Mutations in a nanobody designed against an isochorismatase-like protein

The target is an isochorismatase-like domain-containing protein: MNKGLIVLDVQYGLTSLRDVTVPIAKIQSVITIFEKMNWPIVFTKHLDQVNEESSLYYEKSANLEIVVDTGEHPILEKSKPSAFSNTELKKWLLDHQIEHVFIVGFNMEYCCLFTAINAEHEGFKVTLIEDAAGTVNTAETYEMKGLDIQDFIGSILNWSGCIEVLYMNEFKEQYT

The starting nanobody, numbered sequentially along its chain: EVQLVESGGGLVQAGGSLRLSCVASGIIDDLYFMAWYRQPPGNERDWVATIIRDRTNSADSVKGRFTVSRDNAKNTLYLQMNSLEPEDTATYYCWDAFEEIWGQGTLVTVSS

Folding the sequences together gives this model.
């Protein structure tokens, strides 16, 4: 089954807001594995066109920069949570004959969630690598005391039976 | 095997400065995904600062006072701590997030 990686919104405007050292290192490890296996990789870059208070507002150019090495891999821009809002994504996936999409990046409960659901709806097999999907939001962001965002979103997706949710070590064991 | 060894801790008066070092040995990953954490006495380990490739970020409590840097020729990560406050008293740990390895820690005590 042909595999492709979508690396979502690993941008300075997000990564500068919180300690994201661990998910970033995991994201880089997944990228390195995909490059070693010669499996296709695409990055996304989120730009907010409307909210001037957004850390990713399109005029805040330094904030928009991707903080991991993108190499020669394509970068697709988007302004909505799902990366499929850029029609070039599905075209790229089909052009590379990708059947199985792997998702990493930020934020797990937003762009990762919406993109994973969209990819499944489009007929792809979908795996979210949970510890390589981070968030800069907290329980306080959502006014939900005690919320563990990653655990909650990972549980919902895993319980669906439609989206595979793996830790990095499970990904390595199962697919490499 | 990769090992991280911190040094440079000690006793310093409030308003003073210290530079911590974290020397990596063994298989080196270019120290691209490194962080400093600290554990105040009787408390949990808190994030201090991170260096990801060429970019740095730090906790609000130390922003403008602490600077993380890397010298790849010496396989060393640094934490320059200025304008130290008694609340900065902690054991400081170096973390290599790619290798998932902690150092042993170095104690910093800031007296008033």

All structures and binding effects described here come from prediction rather than measurement.

What happens when the nanobody takes N57→Y in CDR2 and E100→Q in CDR3?

Prediction: Computed binding goes down. Y57 trades a backbone hydrogen bond with target S16 for one to T15 and also reaches Y12. Uncharged Q100 loses the salt bridge to target K26, and framework Y37 loses its bond to target D19, which may outweigh the gains.

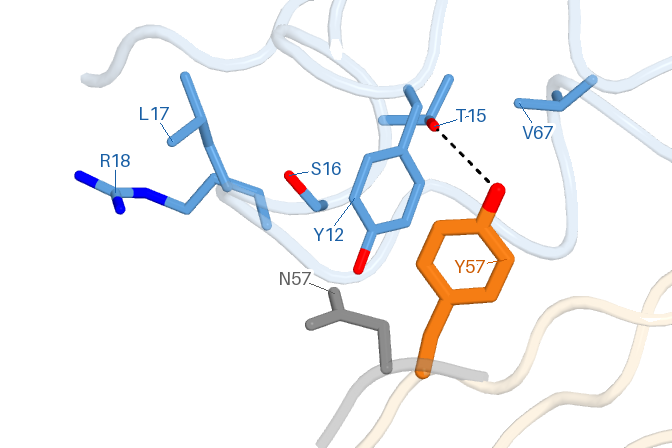
N57→Y near target Y12, T15 and S16, with the old side chain gray, the new one orange and the target blue. Each close-up shows one of several predicted models, with close polar atoms joined by dashes; a bond that most other predictions lack is treated as absent in the text.

What does I52→P in CDR2 do?

Prediction: It is predicted to be highly damaging, leaving no reliable model of the complex. I52 rests against target I24; proline may both shorten this hydrophobic contact and distort the loop.

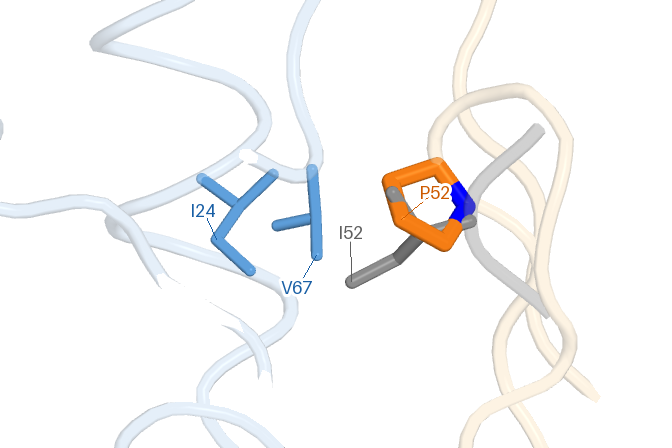
I52→P beside target I24 and V67.

How do F33→W in CDR1 and T50→I and N57→S in CDR2 fare together?

Prediction: Computed binding falls sharply, and the docking becomes uncertain. F33 lies against target helix residues I24, A25 and Q28, where tryptophan may be too bulky. Isoleucine cannot make T50's hydrogen bond to target T21, while serine shortens the side chain facing target S16.

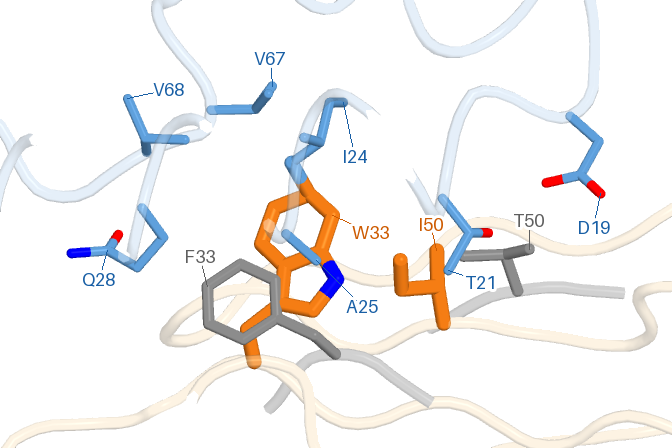
F33→W and T50→I near target T21, I24, A25 and Q28.

What about M34→Y in CDR1 with T50→L and I52→M?

Prediction: The set is predicted to be strongly deleterious, with no trustworthy placement. M34 only grazes the target, so likelier causes are removing the hydroxyl that bonds target T21 and putting flexible methionine against target I24.

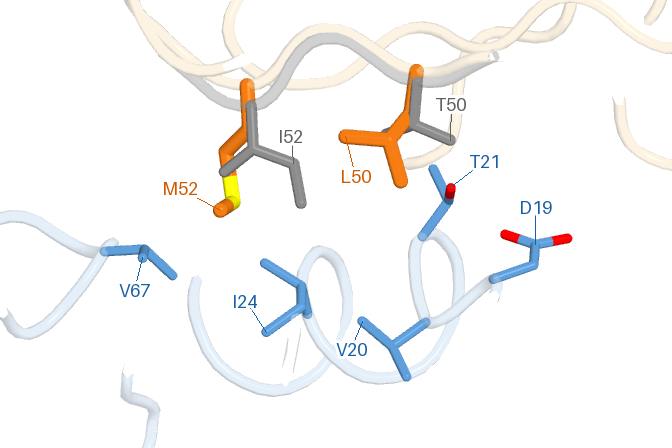
I52→M and T50→L near target T21 and I24, overlaid on the parent's pose.

What follows from I52→V, R53→F and R55→I, all in CDR2?

Prediction: Predicted binding is greatly reduced, and the nanobody cannot be placed with confidence. The parent's R53 and R55 form salt bridges with target D69 and E65. Both charges go as residue 52 shrinks, so no single cause can be identified.

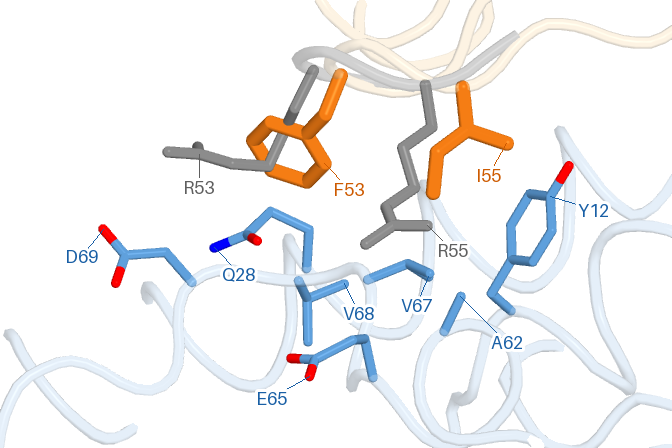
R53→F and R55→I near target Y12, E65, V68 and D69.

How does M34→Y behave with R55→K?

Prediction: The pair is predicted to weaken binding. Neither new residue holds a stable contact. Lysine keeps the charge but loses arginine's salt bridge to target E65 and its packing on Y12, suggesting that charge alone is insufficient here.

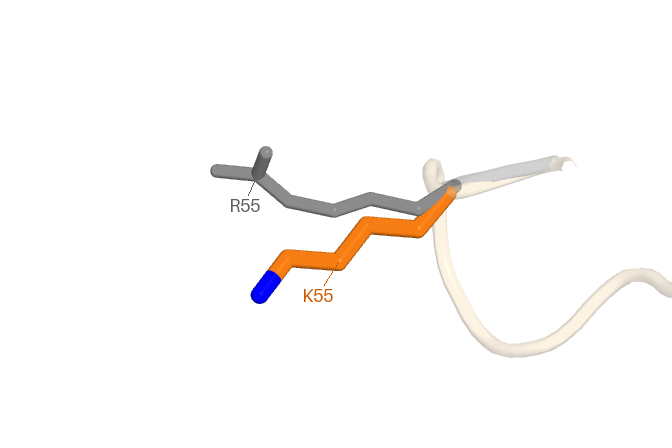
R55→K, with the old binder overlaid on the new pose and no target residue close enough to draw.

What is the effect of A35→G in CDR1 with I52→N and R53→L?

Prediction: Computed binding drops steeply, with no dependable pose. A35 has little contact to lose. Polar asparagine is probably a poor partner for target I24, and leucine cannot pair with target D69.

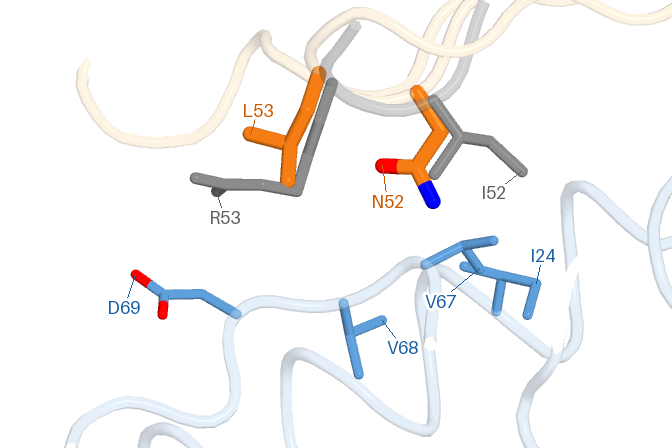
R53→L and I52→N near target I24, V68 and D69, overlaid on the parent's pose.

What if N57→H is combined with E100→Y?

Prediction: This is predicted to weaken binding considerably. H57 bonds to the backbone of target T15 instead of S16, and Y100 lies against target A25 and K26 without a salt bridge. The nanobody also loses packing on target Q28 and S29, so its hold on that helix may loosen.

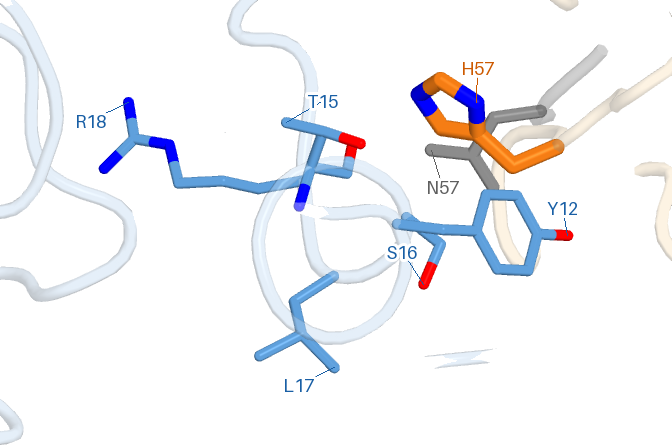
N57→H near target T15 and S16.

How does a design with F33→Y, R53→N and E100→G do?

Prediction: Predicted binding is much reduced, and the pose is unreliable. The salt bridges to target D69 and K26 are both given up, and a hydroxyl is added near the nonpolar target residues I24 and A25. Any of these could contribute.

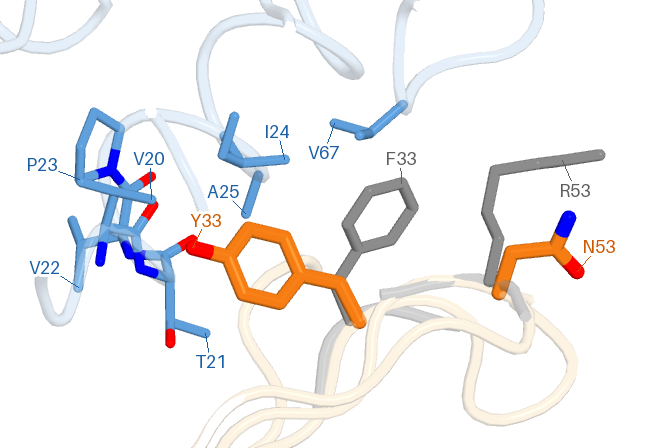
F33→Y and R53→N with target I24, A25 and V67, overlaid on the parent's pose.

What does I52→L do alone?

Prediction: It is predicted to be highly deleterious. Leucine still touches target I24, and nanobody W95 replaces A97 against target T21, so the contacts hardly explain the drop. The position may need a side chain that branches next to the backbone, as isoleucine does.

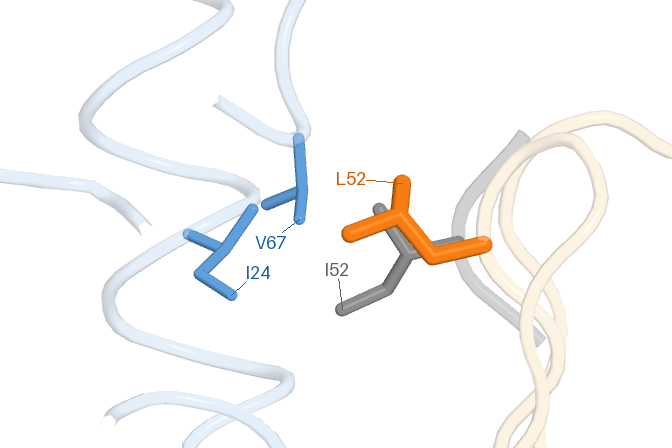
I52→L beside target I24 and V67.

And R55→F alone?

Prediction: This mutation is predicted to strengthen binding. F55 gives up the salt bridge but packs against target Y12, E65 and V67, while nanobody R53 and T56 gain hydrogen bonds to target V67 and Y12. A flat ring probably suits this partly hydrophobic patch. F55 enters the parent sequence.

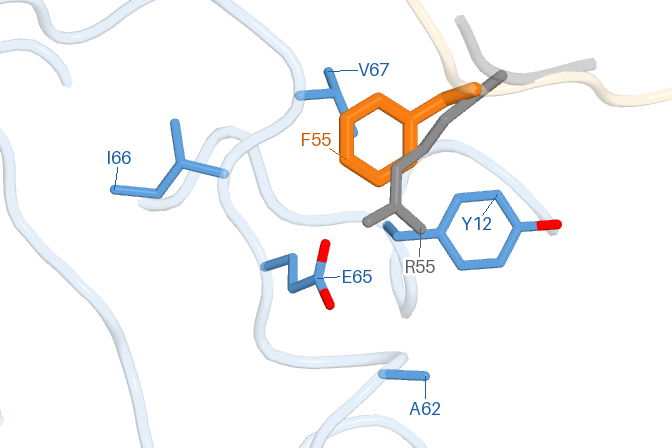
R55→F among target Y12, E65 and V67.

What comes of F33→V with D54→R and N57→S in CDR2?

Prediction: Computed binding goes up. V33 stays on target I24 and exchanges Q28 for A25. S57 still touches target S16, without asparagine's backbone hydrogen bonds. Where D54 had no lasting contact, R54 forms a salt bridge with target E65, a plausible though unisolated source of the gain. All three join the parent sequence.

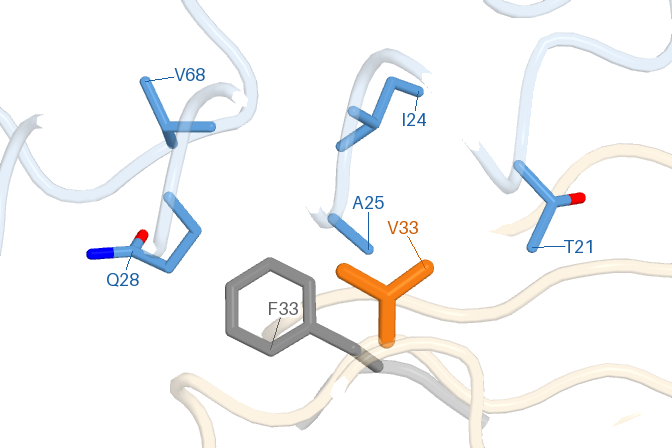
F33→V facing target I24, A25 and Q28.

How do V33→S, I52→L and T56→G affect this parent?

Prediction: They are predicted to be very damaging. S33 bonds to the backbone of target T21 but leaves I24. L52 and G56 keep their positions' contacts, while R53 loses its bond to target V67. Leucine's earlier result alone makes it a suspect.

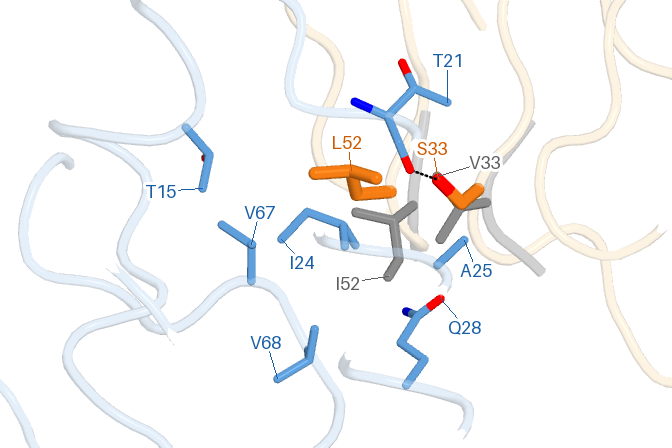
V33→S and I52→L near target T21, I24, A25 and V67.

What about R53→G, F55→H and T56→P?

Prediction: Predicted binding is reduced. H55 stays against target Y12 and V67 and hydrogen-bonds to E65, and P56 preserves the backbone bond to Y12. Glycine abandons R53's contacts with target V67, V68 and D69, probably the main cost, although nanobody Y32 picks up some of them.

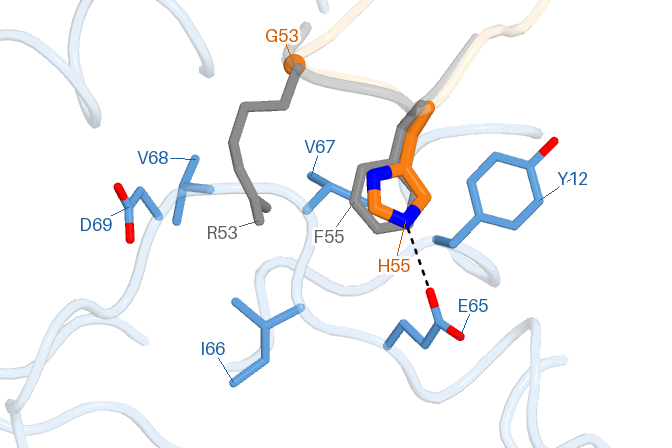
F55→H and R53→G near target Y12, E65, V67 and D69.

What results from S57→G with F98→L in CDR3?

Prediction: The pair is predicted to be roughly neutral. G57 nearly lets go of target S16, while L98 rests on target A25 and Q28 instead of S29. The effects may be small or may cancel, and the parent sequence stays.

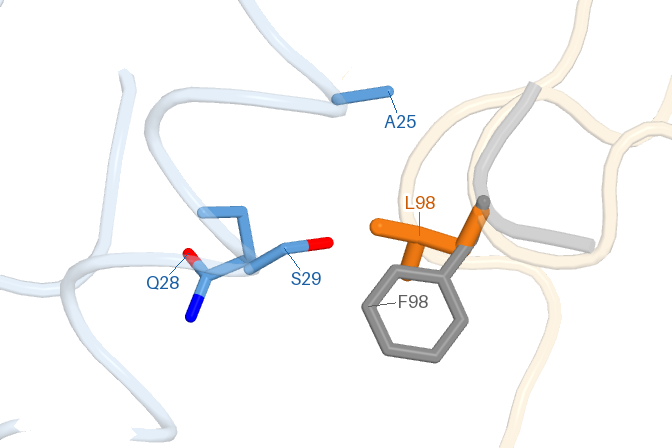
F98→L beside target A25, Q28 and S29.

How do T50→N and T56→M fare with A97→I in CDR3?

Prediction: Computed binding goes down substantially. N50 still hydrogen-bonds to target T21 but no longer packs against it, and M56 keeps the backbone bond to target Y12. I97 adds contact with target V22 and A25. Lost fit at 50 or crowding at 97 could be responsible.

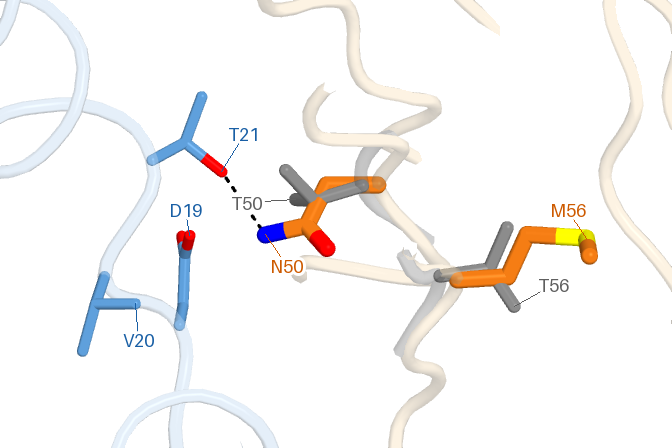
T50→N and T56→M, with target D19, V20 and T21.

What does I52→V do alongside F98→I?

Prediction: The combination is predicted to be beneficial. V52 retains contact with target I24 and V67 and, unlike leucine, keeps isoleucine's branch next to the backbone. I98 moves from target S29 to A25 and Q28, as leucine did in a neutral design, so the contacts do not reveal which mutation helps. Both are carried forward.

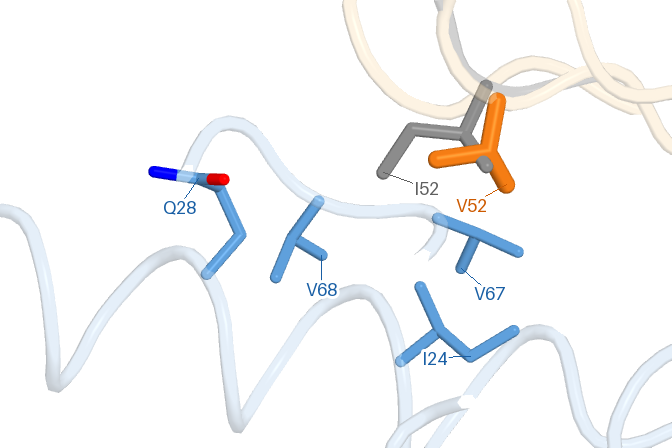
I52→V near target I24 and V67.

What is the effect of Y32→D in CDR1?

Prediction: Predicted binding is essentially unchanged. Aspartate loses tyrosine's packing on target Q28 and its hydrogen bonds to Q28 and the D69 backbone, suggesting these contacts add little. The parent sequence keeps Y32.

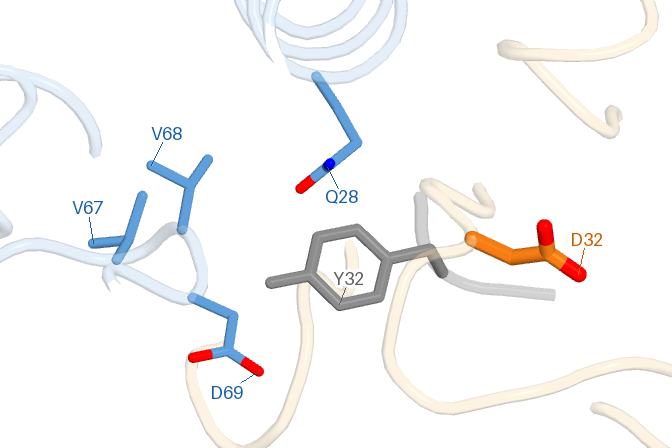
Y32→D near target Q28 and D69.

The best design carries F33→V, I52→V, D54→R, R55→F, N57→S and F98→I. It has a confidently modelled interface and far better predicted binding than the start: EVQLVESGGGLVQAGGSLRLSCVASGIIDDLYVMAWYRQPPGNERDWVATIVRRFTSSADSVKGRFTVSRDNAKNTLYLQMNSLEPEDTATYYCWDAIEEIWGQGTLVTVSS

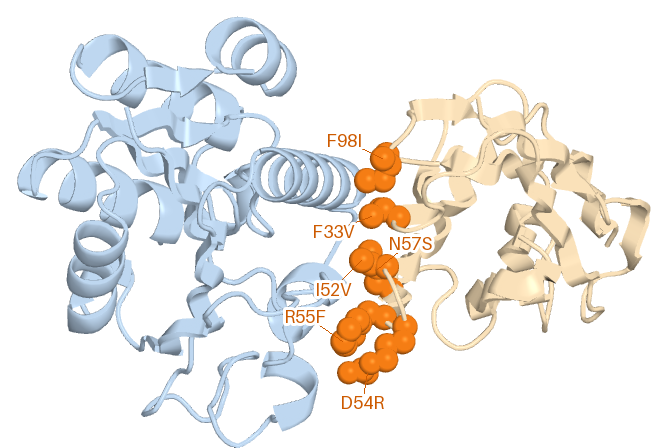
The final complex, with the target pale blue, the nanobody pale orange and the mutated side chains as orange spheres.

For this target, the predictions favor a nanobody led by CDR2. It has an aromatic residue at 55 against target Y12 and V67, arginine at 54 paired with target E65, and R53 along target V67 to D69. Compact, branched hydrophobic residues at 33, 52 and 98 cover the helix face formed by target I24, A25 and Q28. T50 both bonds to and packs on target T21, E100 pairs with target K26, and framework Y37 and W47 meet target R18 and D19. Positions 32 and 57 appear to accept smaller side chains.

The predictions argue most clearly against proline or leucine at 52. Every design that replaces T50, R53 or E100, or enlarges residue 33 or 57, also has weaker predicted binding, though those mutations always come with others.